Designing a minibinder against a NADAR domain-containing protein

The target is a NADAR domain-containing protein from Hypocreales.

Target sequence: MAESSSSSNPLYFWRETDPVAGYLSQWYYCPFRDDGDEKKTYKTAEHYMMHHKALLFNDEKVALQILRAGHPREVKSLGRKVSNFDEATWNAHRRDIVRRGNILKFTNAVSEEGFQKGTPAKGKSAVKRKYEPIEGSLREMLLSTGDREIVEASPFDRIWGIGFKAADAEAARESWGQNLLGLELMEVRRILREQGEERETKKQKKEKEEEDEEEKETDKKDEGEKGENEKGKDKDE

Starting binder: MLDLTDKVAALMPNREKLVEEIERFADAAIRYSPEDRAELREIVDDLLRSDAVTPDAAPVLEEIRKRLA

Here is the predicted structure of the unmutated complex.
């Protein structure tokens, strides 16, 4: 369970158009790819969530329609039409699906253009619109939230959000809904932080091993070709 | 209609009354207040984003959203 941050107020988010926290929304336009699953590309985390909902219930027609959809509003509508829906089955898998999609969103953007802010262009045709360059990566943005509690402040969704808008949230803390999206985003943050620490540890271990090997070669003398120093690149995100 | 969001949130447990009251709010907003019309449209958008809105209610809310445009 994520705990309340003792160093800062909770980070509230709701609409993808919010210039500060909108990037946390399932509806935030940031195409990302799943290289482990046929290199499928998802325009938003909502596309991922609803595509995998459709697959869970073997609705391949809807699953394909979702990948083709231009806007998450259409994706949400399609998700309501998934055939053979069983609520208990969905409830058992939905958090894992949302977590997996957000790991990809925050690590596997298709291009820097995927860090666009704001809404799609006017009309129905433009889903890859740039309004303003995003500094840094989405991974860096998520990690920069430190240990702040991440909270979906939706007044109407007590499952993925808390059922209160941000202005009312603190006074109503005893009555919050489940905040499942907030919980999964905090778990994604933890996972990505841990992966970064593991990569740094392995890089430092490699550098020590190379250092020790160079010292041995130097002591031998005249065998003399120093290995190339191939480090740094193993620090992938 | 400063408390529209709170009124709608209170109706969420009763889906039939929710749609009925949103239609009533929409009729009033269209007739009397461009500001309430815009606010209610945002509320309906937020409802349609939630998992609490059922497949049966969603098409009705989408028609209401169009009327509030």
């Amino acid at each position: 369970m994520a705990e309340s941050s003792s160093s800062s107020n909770p980070l509230y988010f709701w609409r993808e158009t919010d210039p500060v926290a909108g990037y946390l929304s399932q509806w935030y336009y940031c195409p990302f790819r799943d290289d482990g699953d046929e290199k499928k590309t998802y325009k938003t985390a909502e596309h991922y969530m609803m595509h995998h909902k459709a697959l869970l219930f073997n609705d391949e027609k809807v699953a394909l329609q979702i990948l083709r959809a231009g806007h998450p509003r259409e994706v949400k509508s399609l998700g309501r039409k998934v055939s053979n829906f069983d609520e208990a089955t969905w409830n058992a898998h939905r958090r894992d699906i949302v977590r997996r999609g957000n790991i990809l969103k925050f690590t596997n953007a298709v291009s820097e253009e995927g860090f666009q802010k704001g809404t799609p262009a006017k009309g129905k045709s433009a889903v890859k619109r740039k309004y303003e360059p995003i500094e840094g990566s989405l991974r860096e943005m998520l990690l920069s939230t430190g240990d702040r509690e991440i909270v979906e402040a939706s007044p109407f969704d007590r499952i993925w959000g808390i059922g209160f808008k941000a202005a009312d949230a603190e006074a109503a803390r005893e009555s919050w809904g489940q905040n499942l999206l907030g919980l999964e985003l905090m778990e994604v943050r933890r996972i990505l932080r841990e992966q970064g620490e593991e990569r740094e540890t392995k890089k430092q271990k490699k550098e020590k091993e190379e250092e020790d090997e160079e010292e041995k070669e130097t002591d031998k003398k005249d065998e003399g070709e120093k290995g190339e120093n191939e480090k740094g690149k193993d620090k992938d995100e | 209609m400063l408390d529209l969001t709170d009124k709608v949130a209170a109706l969420m447990p009763n889906r039939e009354k929710l749609v009925e009251e949103i239609e009533r709010f929409a009729d009033a907003a269209i007739r009397y207040s461009p500001e309430d019309r815009a606010e209610l449209r945002e509320i309906v958008d937020d409802l349609l984003r939630s998992d609490a809105v059922t497949p049966d209610a969603a098409p009705v809310l989408e028609e209401i959203r169009k009327r509030l445009a």

All structures here are computed, and every effect on binding is judged from how a prediction model rates the interface, not from measurement.

Round 1 makes the substitution R65F in the binder's fourth helix, and the calculation favors it. Binder Arg65 lies against target Arg73, putting positive charges side by side. Phenylalanine keeps the packing without the charge, which probably relieves repulsion, and binder Glu62 gains a hydrogen bond to target Ser77. This becomes the working design, the one that new variants are built on and compared with.

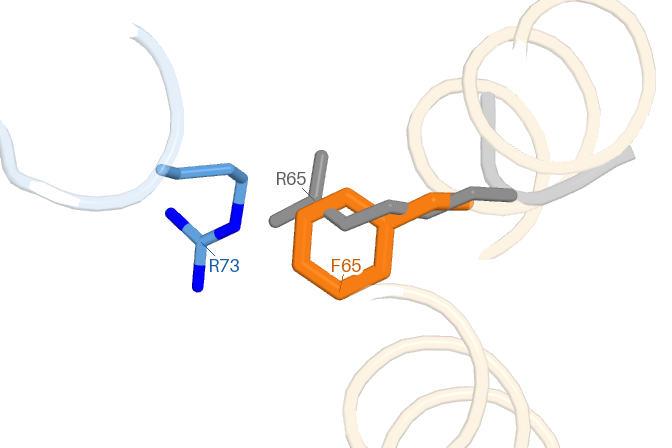
R65F beside target Arg73, with the old side chain in gray, the new one in orange and the target in blue. Each close-up shows one of several predicted models, with close polar atoms joined by dashes; some don't hold up in repeat predictions, and the text doesn't count them.

Round 2 tries S50R in the loop after helix 3, and predicted binding is essentially unchanged. The arginine forms salt bridges with target Glu152 and Asp157, but the backbone hydrogen bond to target Arg80 goes, as do binder Asp51's hydrogen bonds to target Asp157 and Trp160. Gains and losses may cancel. Ser50 stays.

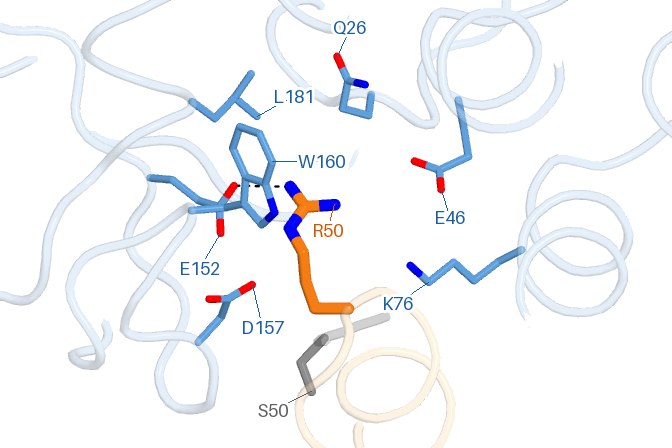
S50R among target residues including Glu152, Asp157 and Trp160.

In round 3, L47M in helix 3 is inferior by the score. Both side chains rest against target Phe156, though binder Ser50 loses touch with that ring in the variant. Branched leucine may fit here better than flexible methionine, and it is kept.

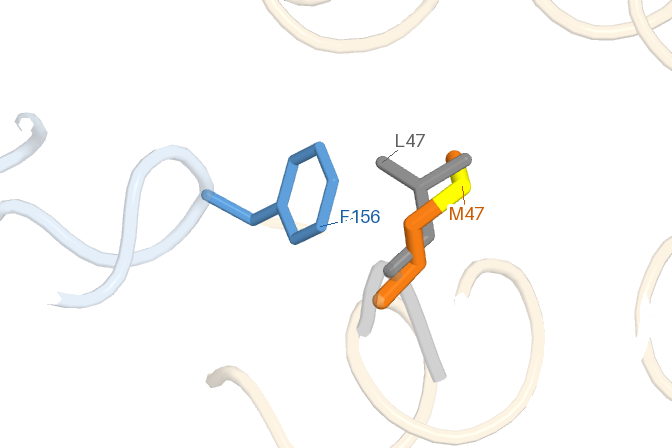
L47M next to target Phe156.

Round 4 changes the neighboring residue with L48D, which is strongly disfavored. Binder Leu48 hydrogen-bonds to target Arg80 through its backbone, as aspartate also could, yet the model cannot place the variant reliably. With no contacts to read, one guess is that a charge here disturbs the binder's own packing. Leu48 remains.

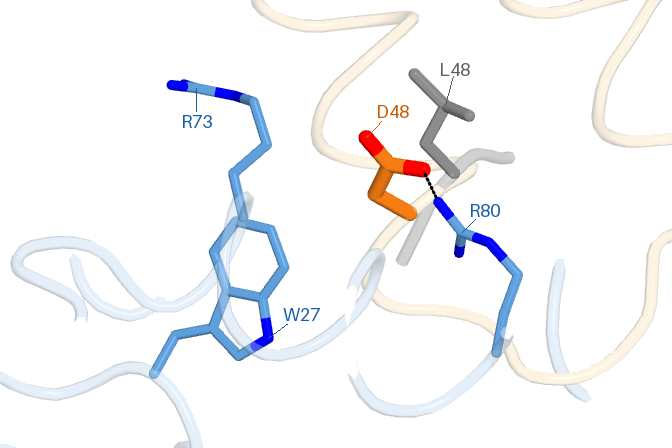
L48D with target Trp27, Arg73 and Arg80.

Round 5 puts A9M in helix 1 and leaves predicted binding about where it was. Alanine only grazes target Phe156, whereas methionine packs against it. Several binder side chains already surround that ring, so another may add little. The working design keeps Ala9.

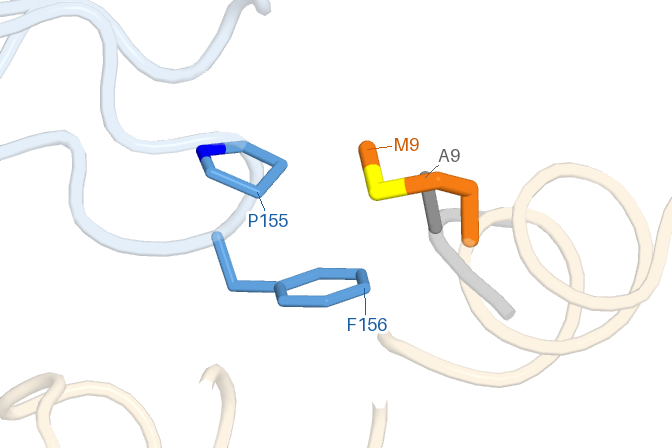
A9M near target Pro155 and Phe156.

With R49W in round 6, predicted binding is sharply reduced. Binder Arg49, at the end of helix 3, touches target Trp14 and Trp27 and forms a salt bridge with Glu16. Tryptophan keeps the Trp27 contact but loses the bridge and leans on target Arg73 and Lys76. Nearby contacts loosen too, suggesting that the ring is too bulky. It is dropped.

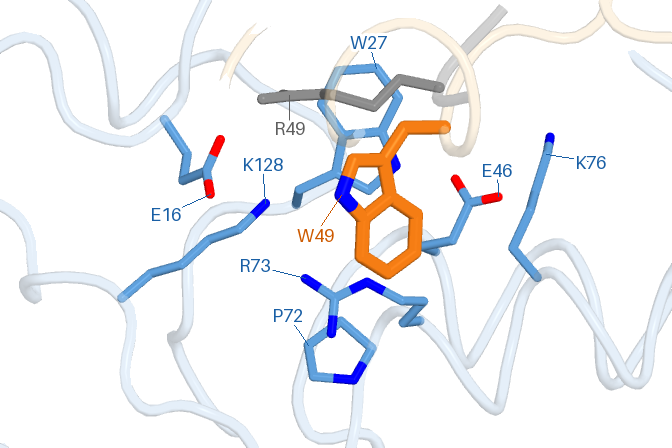
R49W among target residues including Glu16, Trp27, Arg73 and Lys76.

Round 7 tests A58K in helix 4, and the result is far inferior by the score. Small, neutral Ala58 sits against target Arg80. Lysine brings a positive charge to the same spot, so repulsion is the likely cost, despite a new salt bridge from binder Glu62 to that arginine. Ala58 is retained.

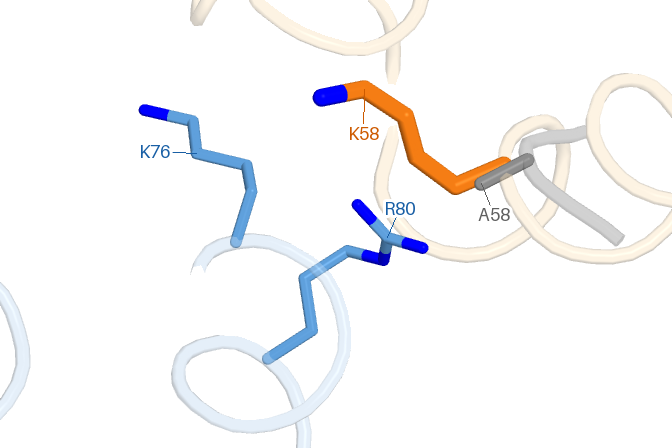
A58K with target Lys76 and Arg80.

Round 8 combines T5D/V8N/D46E, and the calculation heavily disfavors the set. In binder helix 1, positions 5 and 8 both let go of target Phe156, as does the unchanged Met12. In helix 3, Glu46 keeps the salt bridge to target Arg15 but not the hydrogen bond to Trp14. Uncovering Phe156 is a plausible cause, though no single substitution can be blamed. None is kept.

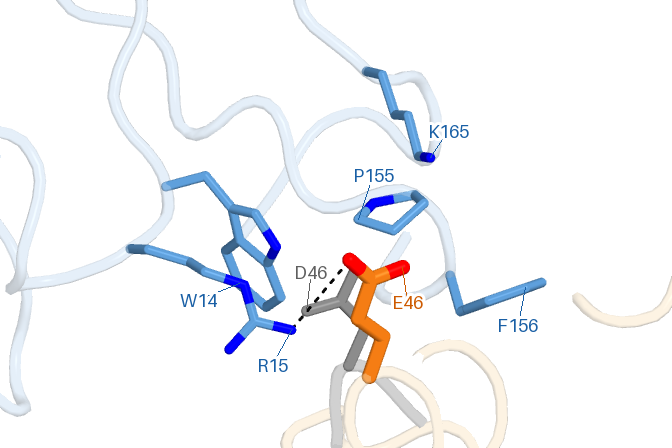
D46E with target Trp14, Arg15, Pro155, Phe156 and Lys165.

Round 9 brings E42R/L47D/F65S, and predicted binding falls steeply. No dependable binding arrangement emerges, so only the old contacts offer clues. Binder Glu42 pairs with target Arg15, which an arginine could repel, while binder Leu47 and Phe65 offer nonpolar surface to target Phe156 and Arg73, respectively. Any of these losses could matter, and the set is discarded.

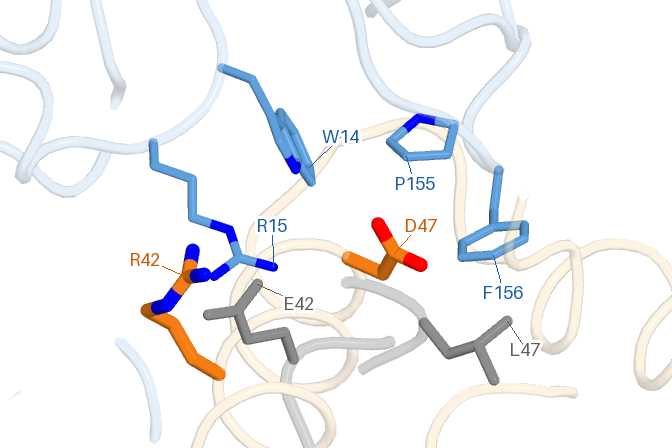
L47D and E42R laid onto the earlier design's pose, with target Trp14, Arg15, Pro155 and Phe156.

In round 10, L47Y/R49V/S50T is much inferior by the score. Binder Tyr47 hardly reaches target Phe156, Val49 cannot form the salt bridge to target Glu16, and Thr50 lacks the backbone hydrogen bond to target Arg80. New contacts elsewhere apparently fail to compensate. The individual effects cannot be separated, and the working design stands.

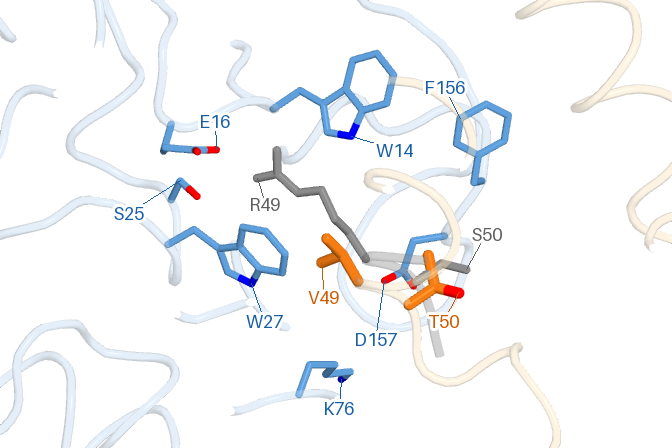
R49V and S50T among target residues including Glu16, Trp27, Phe156 and Asp157.

Round 11 makes D45E in helix 3, and predicted binding improves. Either acid forms a salt bridge with target Arg73, but glutamate, one carbon longer, also packs against target Trp27. That reach may outweigh its approach to the negative charge of target Glu16 and the loss of binder Asp46's hydrogen bond to target Trp14. Glu45 joins Phe65 in the working design.

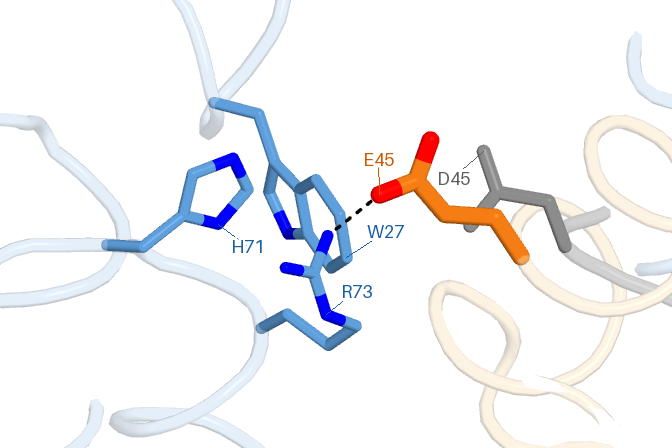
D45E with target Trp27, His71 and Arg73.

Round 12 tries R49Q, which the calculation favors. Glutamine preserves the packing against target Trp27 and the backbone hydrogen bond to Lys76. It gives up the salt bridge with target Glu16, but also removes a positive charge beside target Arg15, and binder Ser50 gains a hydrogen bond to the backbone of target Phe156. Tryptophan removes the charge too and fares badly, so the benefit probably also depends on a slim or polar side chain. Gln49 is carried forward.

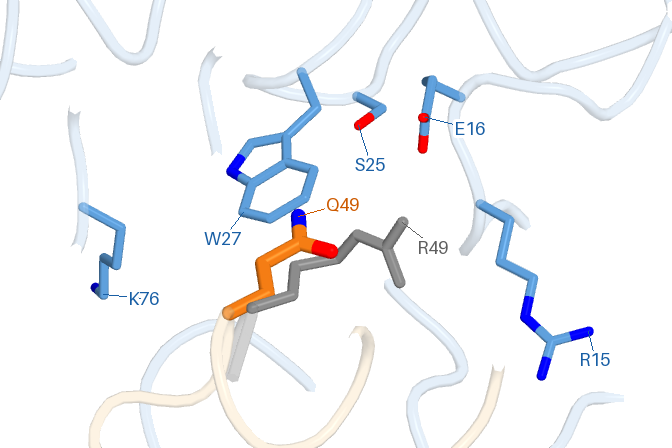
R49Q with target Arg15, Glu16, Ser25, Trp27 and Lys76.

D46N, in round 13, reduces predicted binding. Asparagine has nearly the shape of aspartate and still lies against target Trp14 and Phe156, but the salt bridge to target Arg15 disappears. This points to the negative charge as the useful feature, and Asp46 stays.

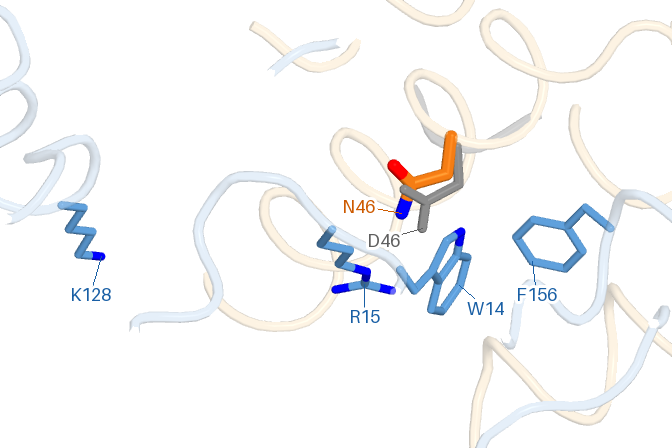
D46N with target Trp14, Arg15, Lys128 and Phe156.

Round 14 places P55N early in helix 4 and comes out about level by the score. Proline has no consistent contact with the target, and asparagine only brushes target Arg80, seemingly too lightly to matter. It is not adopted.

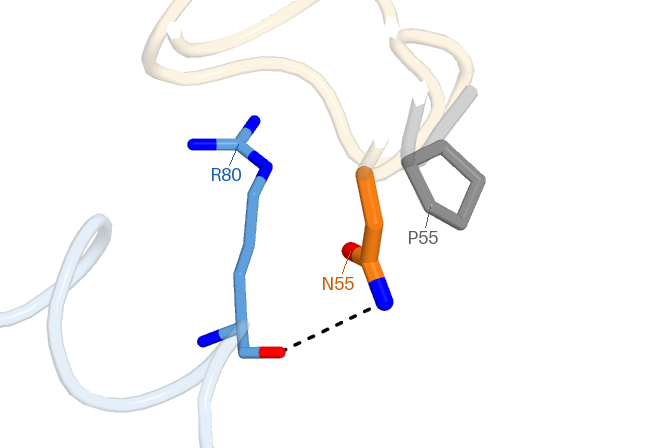
P55N near target Arg80.

Round 15 tests A52T in the loop before helix 4, and the calculation shows no real preference. Alanine skims target Phe156, while threonine hydrogen-bonds to its backbone. Such a bond may merely replace one to water. Ala52 remains.

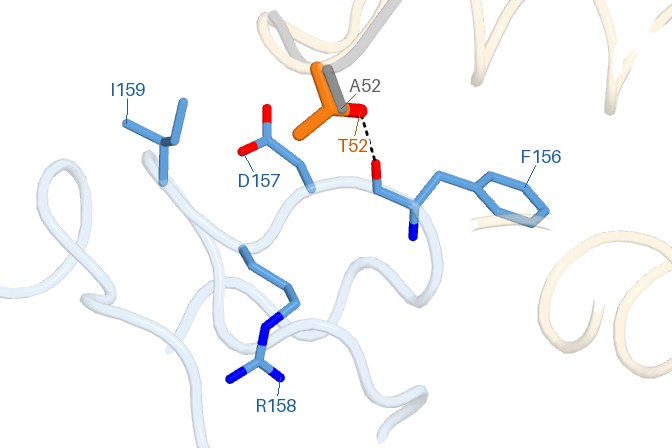
A52T with target Phe156, Asp157, Arg158 and Ile159.

In round 16, E42Q/P59A/K66E is superior by the score. Binder Gln42 still rests against target Arg15 but no longer forms a salt bridge, and positions 59 and 66 in helix 4 make no lasting target contact before or after. The contacts do not explain the gain, and no one substitution can take the credit. All three enter the working design.

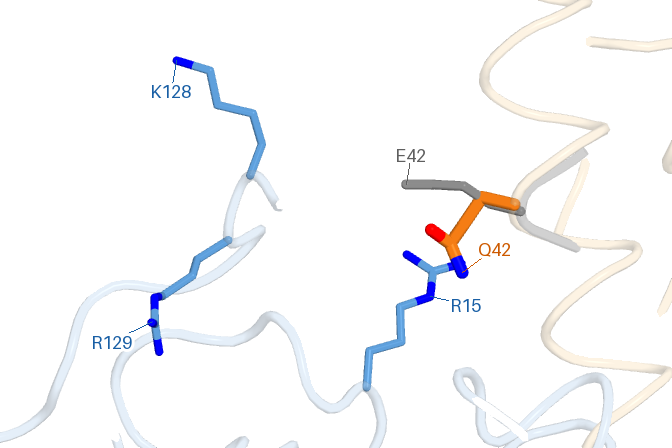
E42Q with target Arg15, Lys128 and Arg129.

Round 17 repeats P55N on this new background, and predicted binding is about the same. Where proline now just reaches target Arg80, asparagine packs against it and hydrogen-bonds to its backbone. Losing proline's rigidity may offset the added contact. Pro55 is kept.

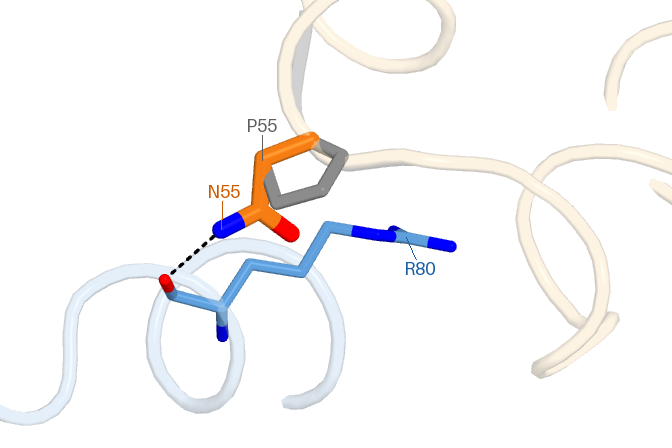
P55N beside target Arg80.

The best design overall is the one from round 16. It carries E42Q/D45E/R49Q/P59A/R65F/K66E, is far superior to the start by the score, and has a confidently predicted interface.

Final binder: MLDLTDKVAALMPNREKLVEEIERFADAAIRYSPEDRAELRQIVEDLLQSDAVTPDAAAVLEEIFERLA

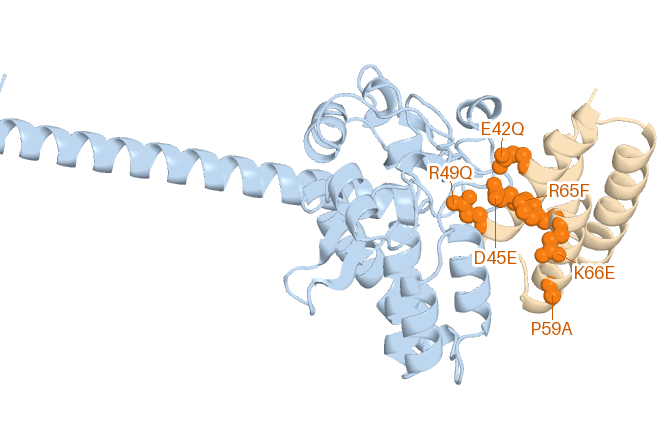
The whole final complex, with the target in pale blue, the binder in pale orange and side chains that differ from the start as orange spheres.

Against this target, the predictions favor a largely nonpolar cradle for target Phe156, built from binder Thr5, Val8, Ala9, Met12, Ile43 and Leu47, with leucine preferred to methionine at 47. Beside it they favor acids facing the target's arginines: binder Asp46 for Arg15, and binder Glu45 for Arg73, long enough to reach target Trp27 as well. Binder Leu48 and Ser50 hold target Arg80 through backbone hydrogen bonds, while binder Asp51 engages target Lys76, Asp157 and Trp160.

Elsewhere along this arginine-rich surface, the predictions prefer neutral binder side chains to positive ones: glutamine at 49, alanine at 58 and phenylalanine at 65. They disfavor a bulky ring at 49, aspartate at 48, and combinations that make the cradle more polar. Extra contacts from positions 9, 50, 52 and 55 bring no clear predicted gain, so the calculations point toward keeping the cradle intact and matching charge and size around it.